# Editing a minibinder against an ESX-1 secretion-associated protein

The target is an ESX-1 secretion-associated protein from Nocardioidaceae.

Target sequence: MTMQAAFEALTSEASEWDDTSRALSDAATTVSGLQLSAAQFSFVCFMTGIDDSYAQARQHVEDVLTAGARETSQLADALREVRRDFESTDQQVVSEVQSVWIPE

Starting binder: SSLIEVLLDYLEEQADAPFDWLIEKIEEAYAEFIELDEEDEIDEEELELFEEELEIGFEEVERQREPVLDQFDEVRRIVDDR

Modelled complex:
């Protein structure tokens, strides 16, 4: 695998994780809008606390999606740091070879 | 398979579990009303009414599950279309 191919693969992978993060964040926003009013639950469901339990369930799903968005974004950042480390090392090797190969 | 697919399967399972928990809560309420009928605290007509009202709750929980799980299909579609 060439160094350019490795850089391109890291960039593409980081972008894929970022796209996943953005999609999960959008999903969390959609879930946050799935509120139910007392009018949508029966009176018996309200009196037994099922409407409150639904609010807790929705919040948990929103938290799961938000956490997923955060973790995937952090992974994308980590991949970019790996790419930058490879780029820095590659530039150092190229510079050292050029200074030896092309005498002034 | 990519690690993204593994993550999405896990997150979907975690998002689905709260709806199973909600169904459990409805089943617990149902069991309580059955016990009240067995103790003659409510009559059969009252039990039937309470069951019908809990069924509204069950149907609403399942109706809300669908758009939540559909979000994972949308996420997979976006990721797979790259």
């Amino acid at each position: 695998m060439t160094m350019q191919a490795a850089f391109e693969a890291l960039t593409s992978e980081a972008s894929e994780w970022d796209d996943t993060s953005r999609a999960l964040s959008d999903a969390a926003t959609t879930v946050s809008g799935l509120q139910l009013s007392a009018a949508q639950f029966s009176f018996v469901c309200f009196m037994t606390g099922i409407d409150d339990s639904y609010a807790q369930a929705r919040q948990h799903v929103e938290d799961v999606l938000t956490a997923g968005a955060r973790e995937t974004s952090q992974l994308a950042d980590a991949l970019r740091e790996v790419r930058r480390d490879f780029e820095s090392t590659d530039q150092q090797v190229v510079s050292e070879v050029q200074s030896v190969w092309i005498p002034e | 398979s990519s690690l993204i697919e593994v993550l999405l399967d896990y997150l979907e399972e975690q998002a689905d579990a709260p709806f199973d928990w909600l169904i459990e809560k409805i089943e617990e309420a149902y069991a309580e009303f059955i016990e009240l009928d067995e103790e003659d605290e409510i009559d059969e007509e009252e039990l039937e009414l309470f069951e019908e009202e809990l069924e509204i709750g069950f149907e609403e929980v399942e109706r809300q599950r669908e758009p939540v799980l559909d979000q994972f299909d949308e996420v997979r579609r976006i990721v797979d279309d790259r």

All structures and binding outcomes here are computational predictions, not bench measurements.

## Candidate 1: F19Y

With F19Y, in the binder's first helix, predicted binding is weaker. The phenylalanine only grazes target Y54 and V61, while the tyrosine packs against target V61. The added hydroxyl may sit poorly beside that hydrophobic side chain, though the contacts show no clear penalty. The starting design remains the template.

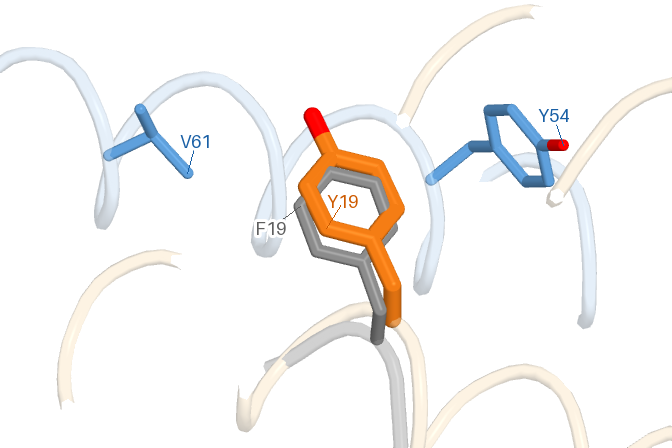
F19Y beside target Y54 and V61, with the old side chain in gray, the new one in orange and target residues in blue. Dashes in these pictures mark polar contacts in a single prediction; the text goes by what most predictions agree on, which may be fewer bonds.

## Candidate 2: L7I

L7I, early in the first helix, improves the modelled interface. Leucine merely brushes target W17 and T72, whereas isoleucine rests against W17. The two are equally large and similarly hydrophobic, so the different branching probably fits the indole ring better. This candidate becomes the template.

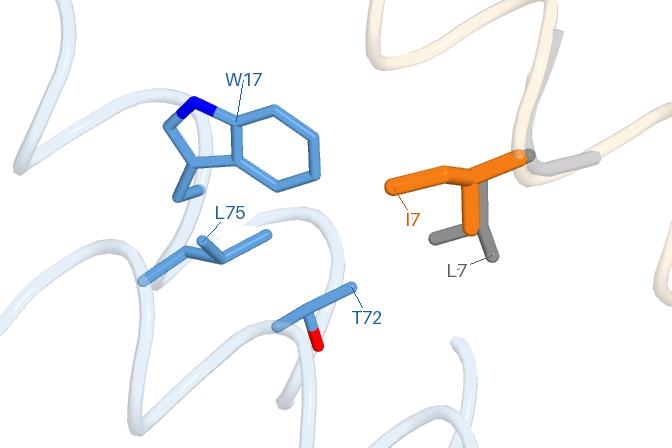
L7I with target W17, T72 and L75.

## Candidate 3: L8T, W21L and Q71Y

Together, L8T, W21L and Q71Y underperform badly in silico. In the template, first-helix L8 meets target L24, W21 lies against target S53 and A57, and second-helix Q71 touches target A27 and T30. The candidate cannot be placed reliably on the target, so its contacts are unknown and no single edit can be blamed. All three are dropped.

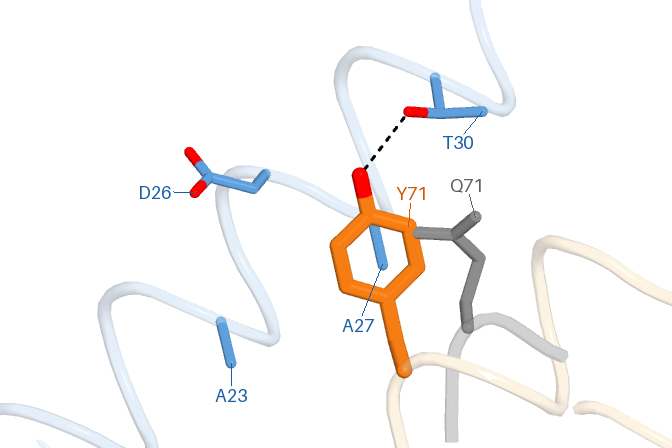
Q71Y with target A23, D26, A27 and T30.

## Candidate 4: Q14E

The modelled interface deteriorates with Q14E. This first-helix residue packs against target V64 before and after, and the edit adds a backbone hydrogen bond with target H60. One possible cost is putting a charge against a hydrophobic surface, particularly on a binder that is already very acidic. The template keeps Q14.

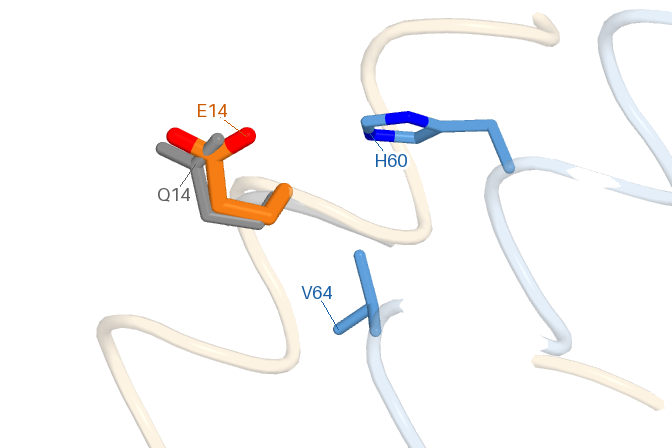
Q14E with target H60 and V64.

## Candidate 5: A15T

A15T makes predicted binding much weaker. The first-helix alanine hardly reaches target V61, while threonine presses on target V61, V64 and L65. Further away, binder V75 and V79 lose their packing on target L24 and T20. A branched, polar side chain in this hydrophobic spot may wedge the helices out of position, and threonine also suits helices less well than alanine. A15 stays.

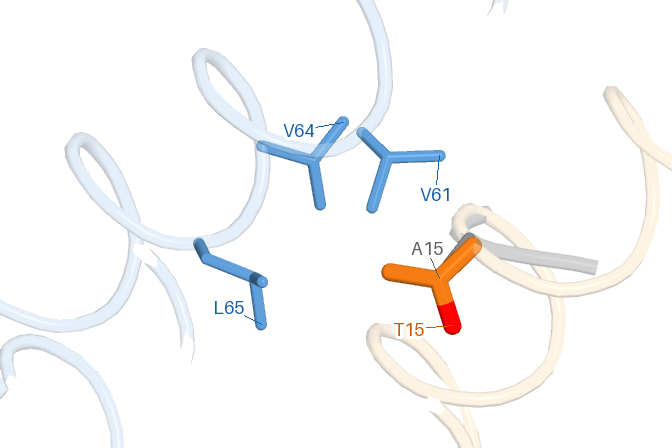
A15T with target V61, V64 and L65.

## Candidate 6: F19W, F33L and R82I

The combination of F19W, F33L and R82I sharply degrades the modelled interface. In the first helix, W19 gains packing on target Y54, but L33 fails to keep the phenylalanine's contact with target V44. At the binder's C-terminus, isoleucine still touches target E16 and D19, yet cannot replace arginine's salt bridge to D19 or hydrogen bond to target S15. Either loss could matter, and the edits cannot be separated. None is kept.

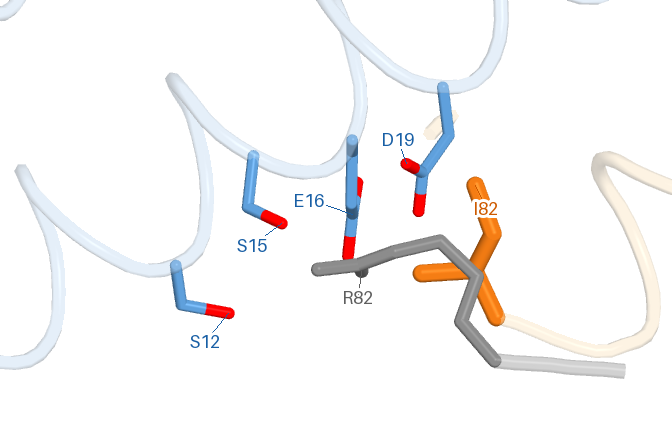
R82I with target S12, S15, E16 and D19.

## Candidate 7: I26L, F50D and E60V

Predicted binding is essentially unchanged by I26L, F50D and E60V. First-helix position 26 still meets target I50, and second-helix position 50 still meets target V44, even as an aspartate. V60 keeps the glutamate's contact with target F41 but not with L36, while binder Q64 gains hydrogen bonds to target Y54 and the L34 backbone. These positions look tolerant, although gains and losses could be cancelling. The template stands.

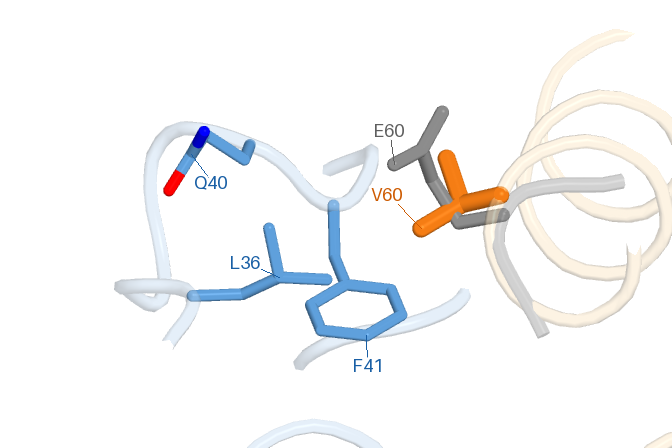
E60V with target L36, Q40 and F41.

## Candidate 8: F72W

F72W, in the second helix, underperforms by a wide margin in silico. Phenylalanine packs against target L65, and tryptophan retains that contact while reaching target L24 too. The added contact does not explain the drop, but the larger ring may crowd a space that phenylalanine already fills. F72 is retained.

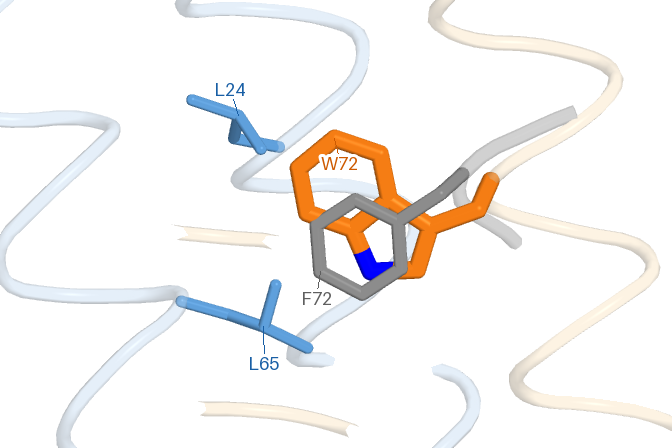
F72W with target L24 and L65.

## Candidate 9: W21F

Predicted binding is far weaker with W21F. Midway along the first helix, tryptophan covers target S53 and A57, whereas phenylalanine only skims S53. Nearby, binder P18 loses target V61 and binder L22 loses target A57. The cost may come from this stretch of helix settling differently in this template, more than from ring size itself. The edit is discarded.

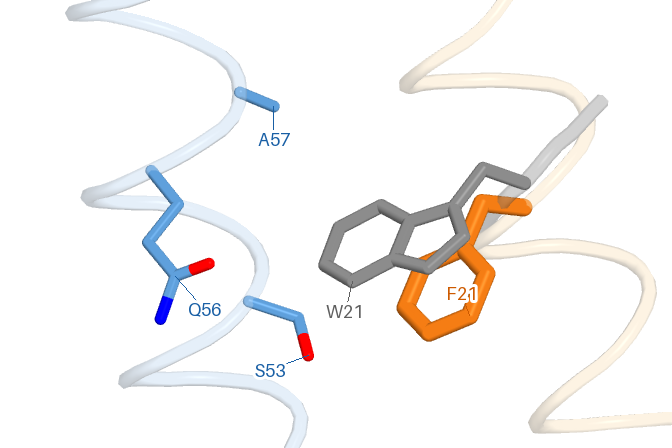
W21F with target S53, Q56 and A57.

## Candidate 10: L22Y

L22Y causes a large deterioration in the modelled interface. The first-helix leucine sits on target S53, Y54 and A57, while tyrosine reaches toward target F41 and I50 and keeps Y54. Binder I26 then loses target I50, and binder F33 and E53 lose their packing and hydrogen bond, respectively, with target V44. The ring seems too bulky, displacing its neighbors. The template is unchanged.

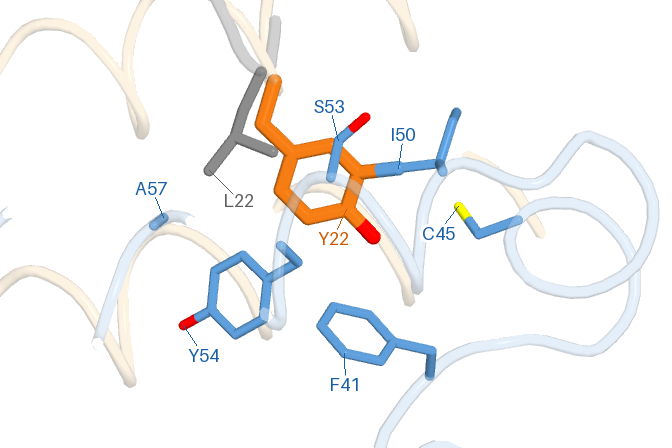
L22Y with target F41, C45, I50, S53, Y54 and A57.

## Candidate 11: I7V, F72P and R82Y

With I7V, F72P and R82Y, predicted binding is much weaker. The original residues contact target W17, L65 and the S15/E16/D19 patch, respectively, but the candidate has no dependable bound arrangement to compare. Proline could disrupt the second helix, tyrosine cannot form a salt bridge, and valine offers less hydrophobic surface. Their shares of the damage are unknown, and none carries forward.

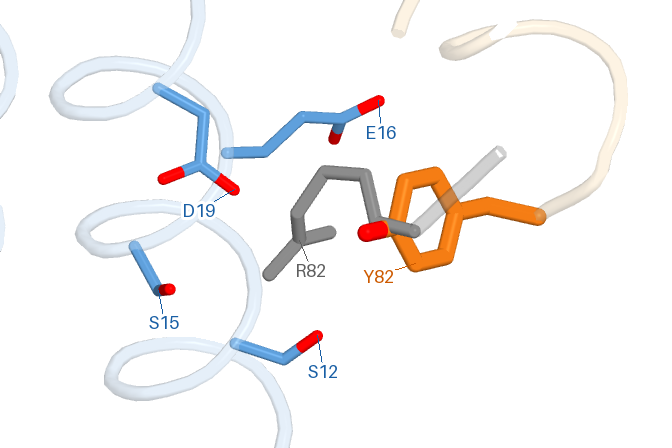
R82Y with target S12, S15, E16 and D19, with the variant overlaid on the earlier design's pose.

## Candidate 12: L22V

L22V outperforms the template in silico. Valine keeps the leucine's packing on target S53 and Y54 and gives up A57. In the second helix, binder V61 picks up target F41, while binder E60 loses target L36. Taken with the tyrosine result, this suggests that a compact side chain at 22 lets the surrounding helices seat better. This is the new template.

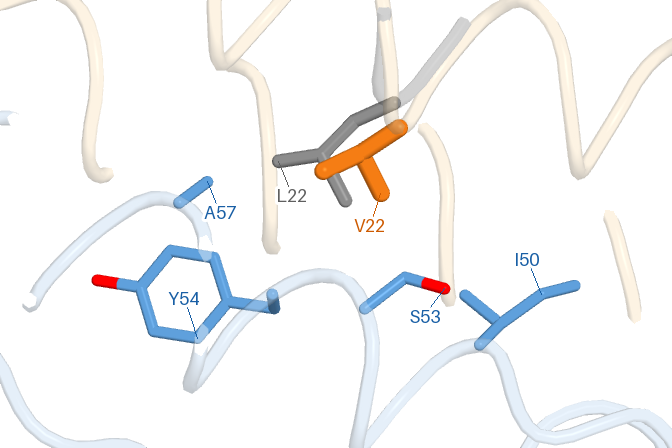
L22V with target I50, S53, Y54 and A57.

## Candidate 13: L3M, I4T and A15T

The modelled interface deteriorates steeply with L3M, I4T and A15T, all in the first helix. M3 and T4 still touch target W17, and T4 swaps packing on target E16 for a hydrogen bond. Position 15 stays on target V61, but binder E53 loses its hold on target S42. A15T is the natural suspect, since it is costly alone, though the other edits may contribute. All are set aside.

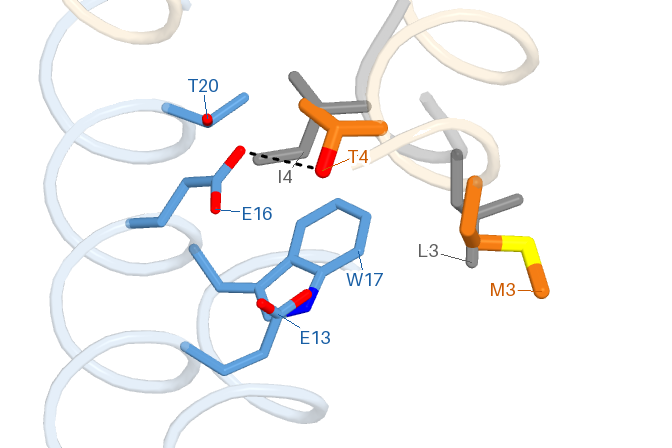
I4T and L3M with target E13, E16, W17 and T20.

## Candidate 14: I7Y, P18A and P67L

Predicted binding is stronger with I7Y, P18A and P67L. Tyrosine keeps the isoleucine's contact with target W17, extends to target G68 and T72, and hydrogen bonds to target E71. A18 touches only target A57, where proline also meets H60 and V61, and L67 takes over the proline's packing on target L34. Binder I4, L8 and L11 gain packing too.

The tyrosine's reach may help, as may removing a proline from each helix, but no edit is tested alone. All three enter the template.

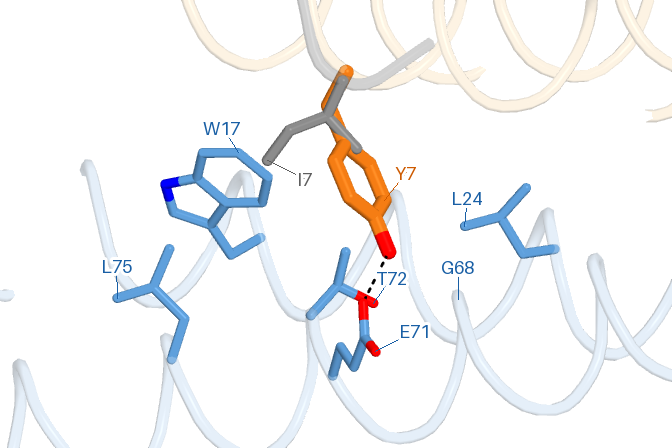
I7Y with target W17, L24, G68, E71, T72 and L75.

## Candidate 15: Q64I

Q64I leaves the modelled interface about as good as before. The second-helix glutamine packs on target L36 and Y54 and hydrogen bonds to Y54. Isoleucine gives up that bond but adds target L34, which binder L67 stops touching. It looks like an even trade, and the template keeps Q64.

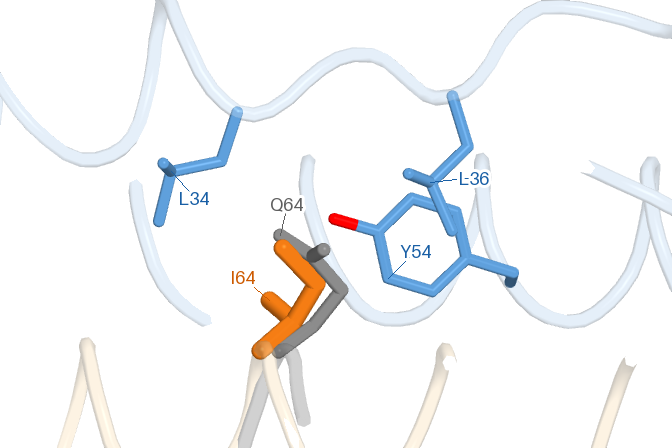
Q64I with target L34, L36 and Y54.

## Candidate 16: Q64W

Q64W underperforms in silico. Tryptophan retains packing on target L36 and Y54 and spreads to target V31, R58 and V61. The hydrogen bond goes, and binder F19 and I56 lose target Y54 and S42. Since isoleucine manages without that bond, excess bulk is the likelier problem. The edit is not adopted.

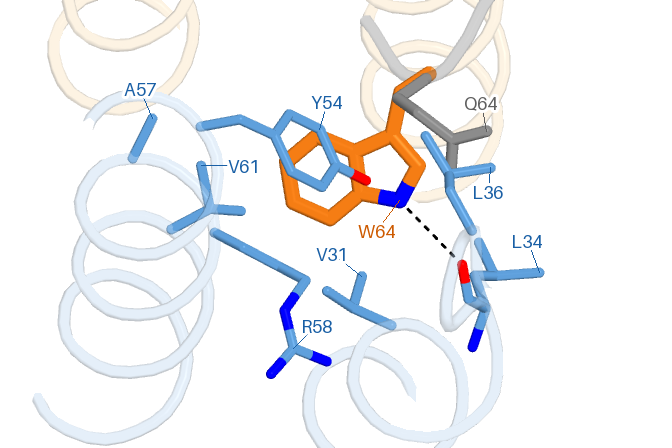
Q64W with target V31, L34, L36, Y54, A57, R58 and V61.

## Candidate 17: W21T

W21T makes little difference to predicted binding. In this template the tryptophan lies on target S53 and Q56, and threonine scarcely touches S53. A large ring therefore appears dispensable, despite the W21F result. The intervening edits at binder positions 18 and 22 may have changed this region's needs, but the contacts do not settle it. W21 remains.

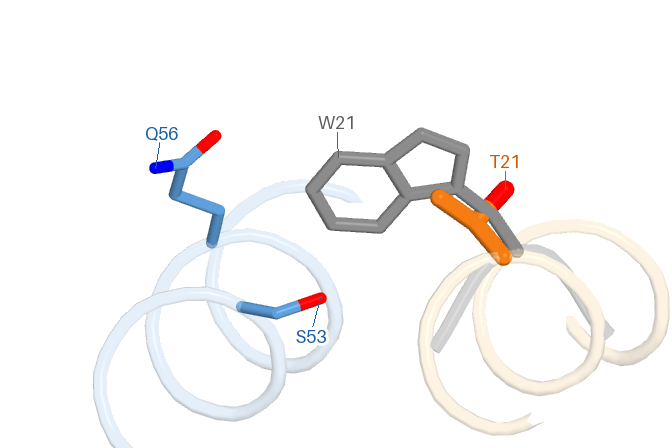
W21T with target S53 and Q56.

## Candidate 18: F50Y

F50Y performs on a par with the template in silico. Both rings pack against target V44 from the second helix, and the hydroxyl finds no target partner. Aspartate also appears here in a neutral candidate, which suggests an undemanding position. The template keeps F50.

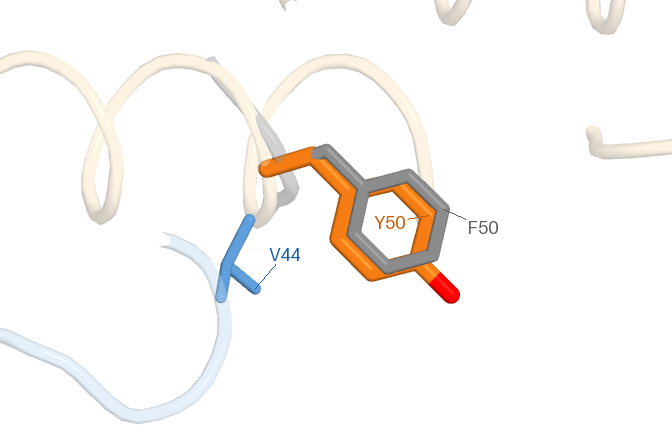
F50Y with target V44.

## What this target wants

The best design overall is candidate 14, which differs from the start by L7Y, P18A, L22V and P67L. Its predicted binding is much stronger than the starting design's, and its interface is modelled with confidence.

Final binder: SSLIEVYLDYLEEQADAAFDWVIEKIEEAYAEFIELDEEDEIDEEELELFEEELEIGFEEVERQRELVLDQFDEVRRIVDDR

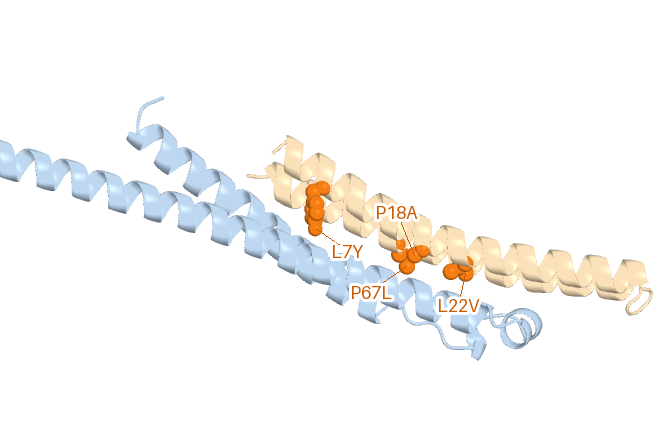
The whole final complex, with the target in pale blue, the binder in pale orange and side chains that differ from the start as orange spheres.

The predictions favor two helices laying well-fitted hydrophobic side chains along the target. Binder L3, I4 and position 7 cover target W17. At 7, isoleucine beats leucine, and the best design uses a tyrosine that also reaches target E71. Binder L8, L11 and V75 cover target L24, while F33 and L54 meet target V44.

The middle favors restraint: alanine at binder 15 against target V61, valine at 22 against target S53 and Y54, phenylalanine at 72 against target L65, and glutamine or isoleucine at 64 beside target L36. Uncharged glutamine is preferred over glutamate at 14, and phenylalanine over tyrosine at 19.

The best design also retains polar anchors, with binder E53 bonding to target S42 and the V44 backbone, and binder R82 pairing with target D19. It has no proline at 18 or 67. These features are sensible to preserve, though none is tested in isolation. Binder position 50 looks permissive, while 21 may depend on its surroundings.

Above all, the predictions argue against extra bulk at snug sites. A15T, L22Y, Q64W and F72W each reach new target residues, yet each weakens predicted binding.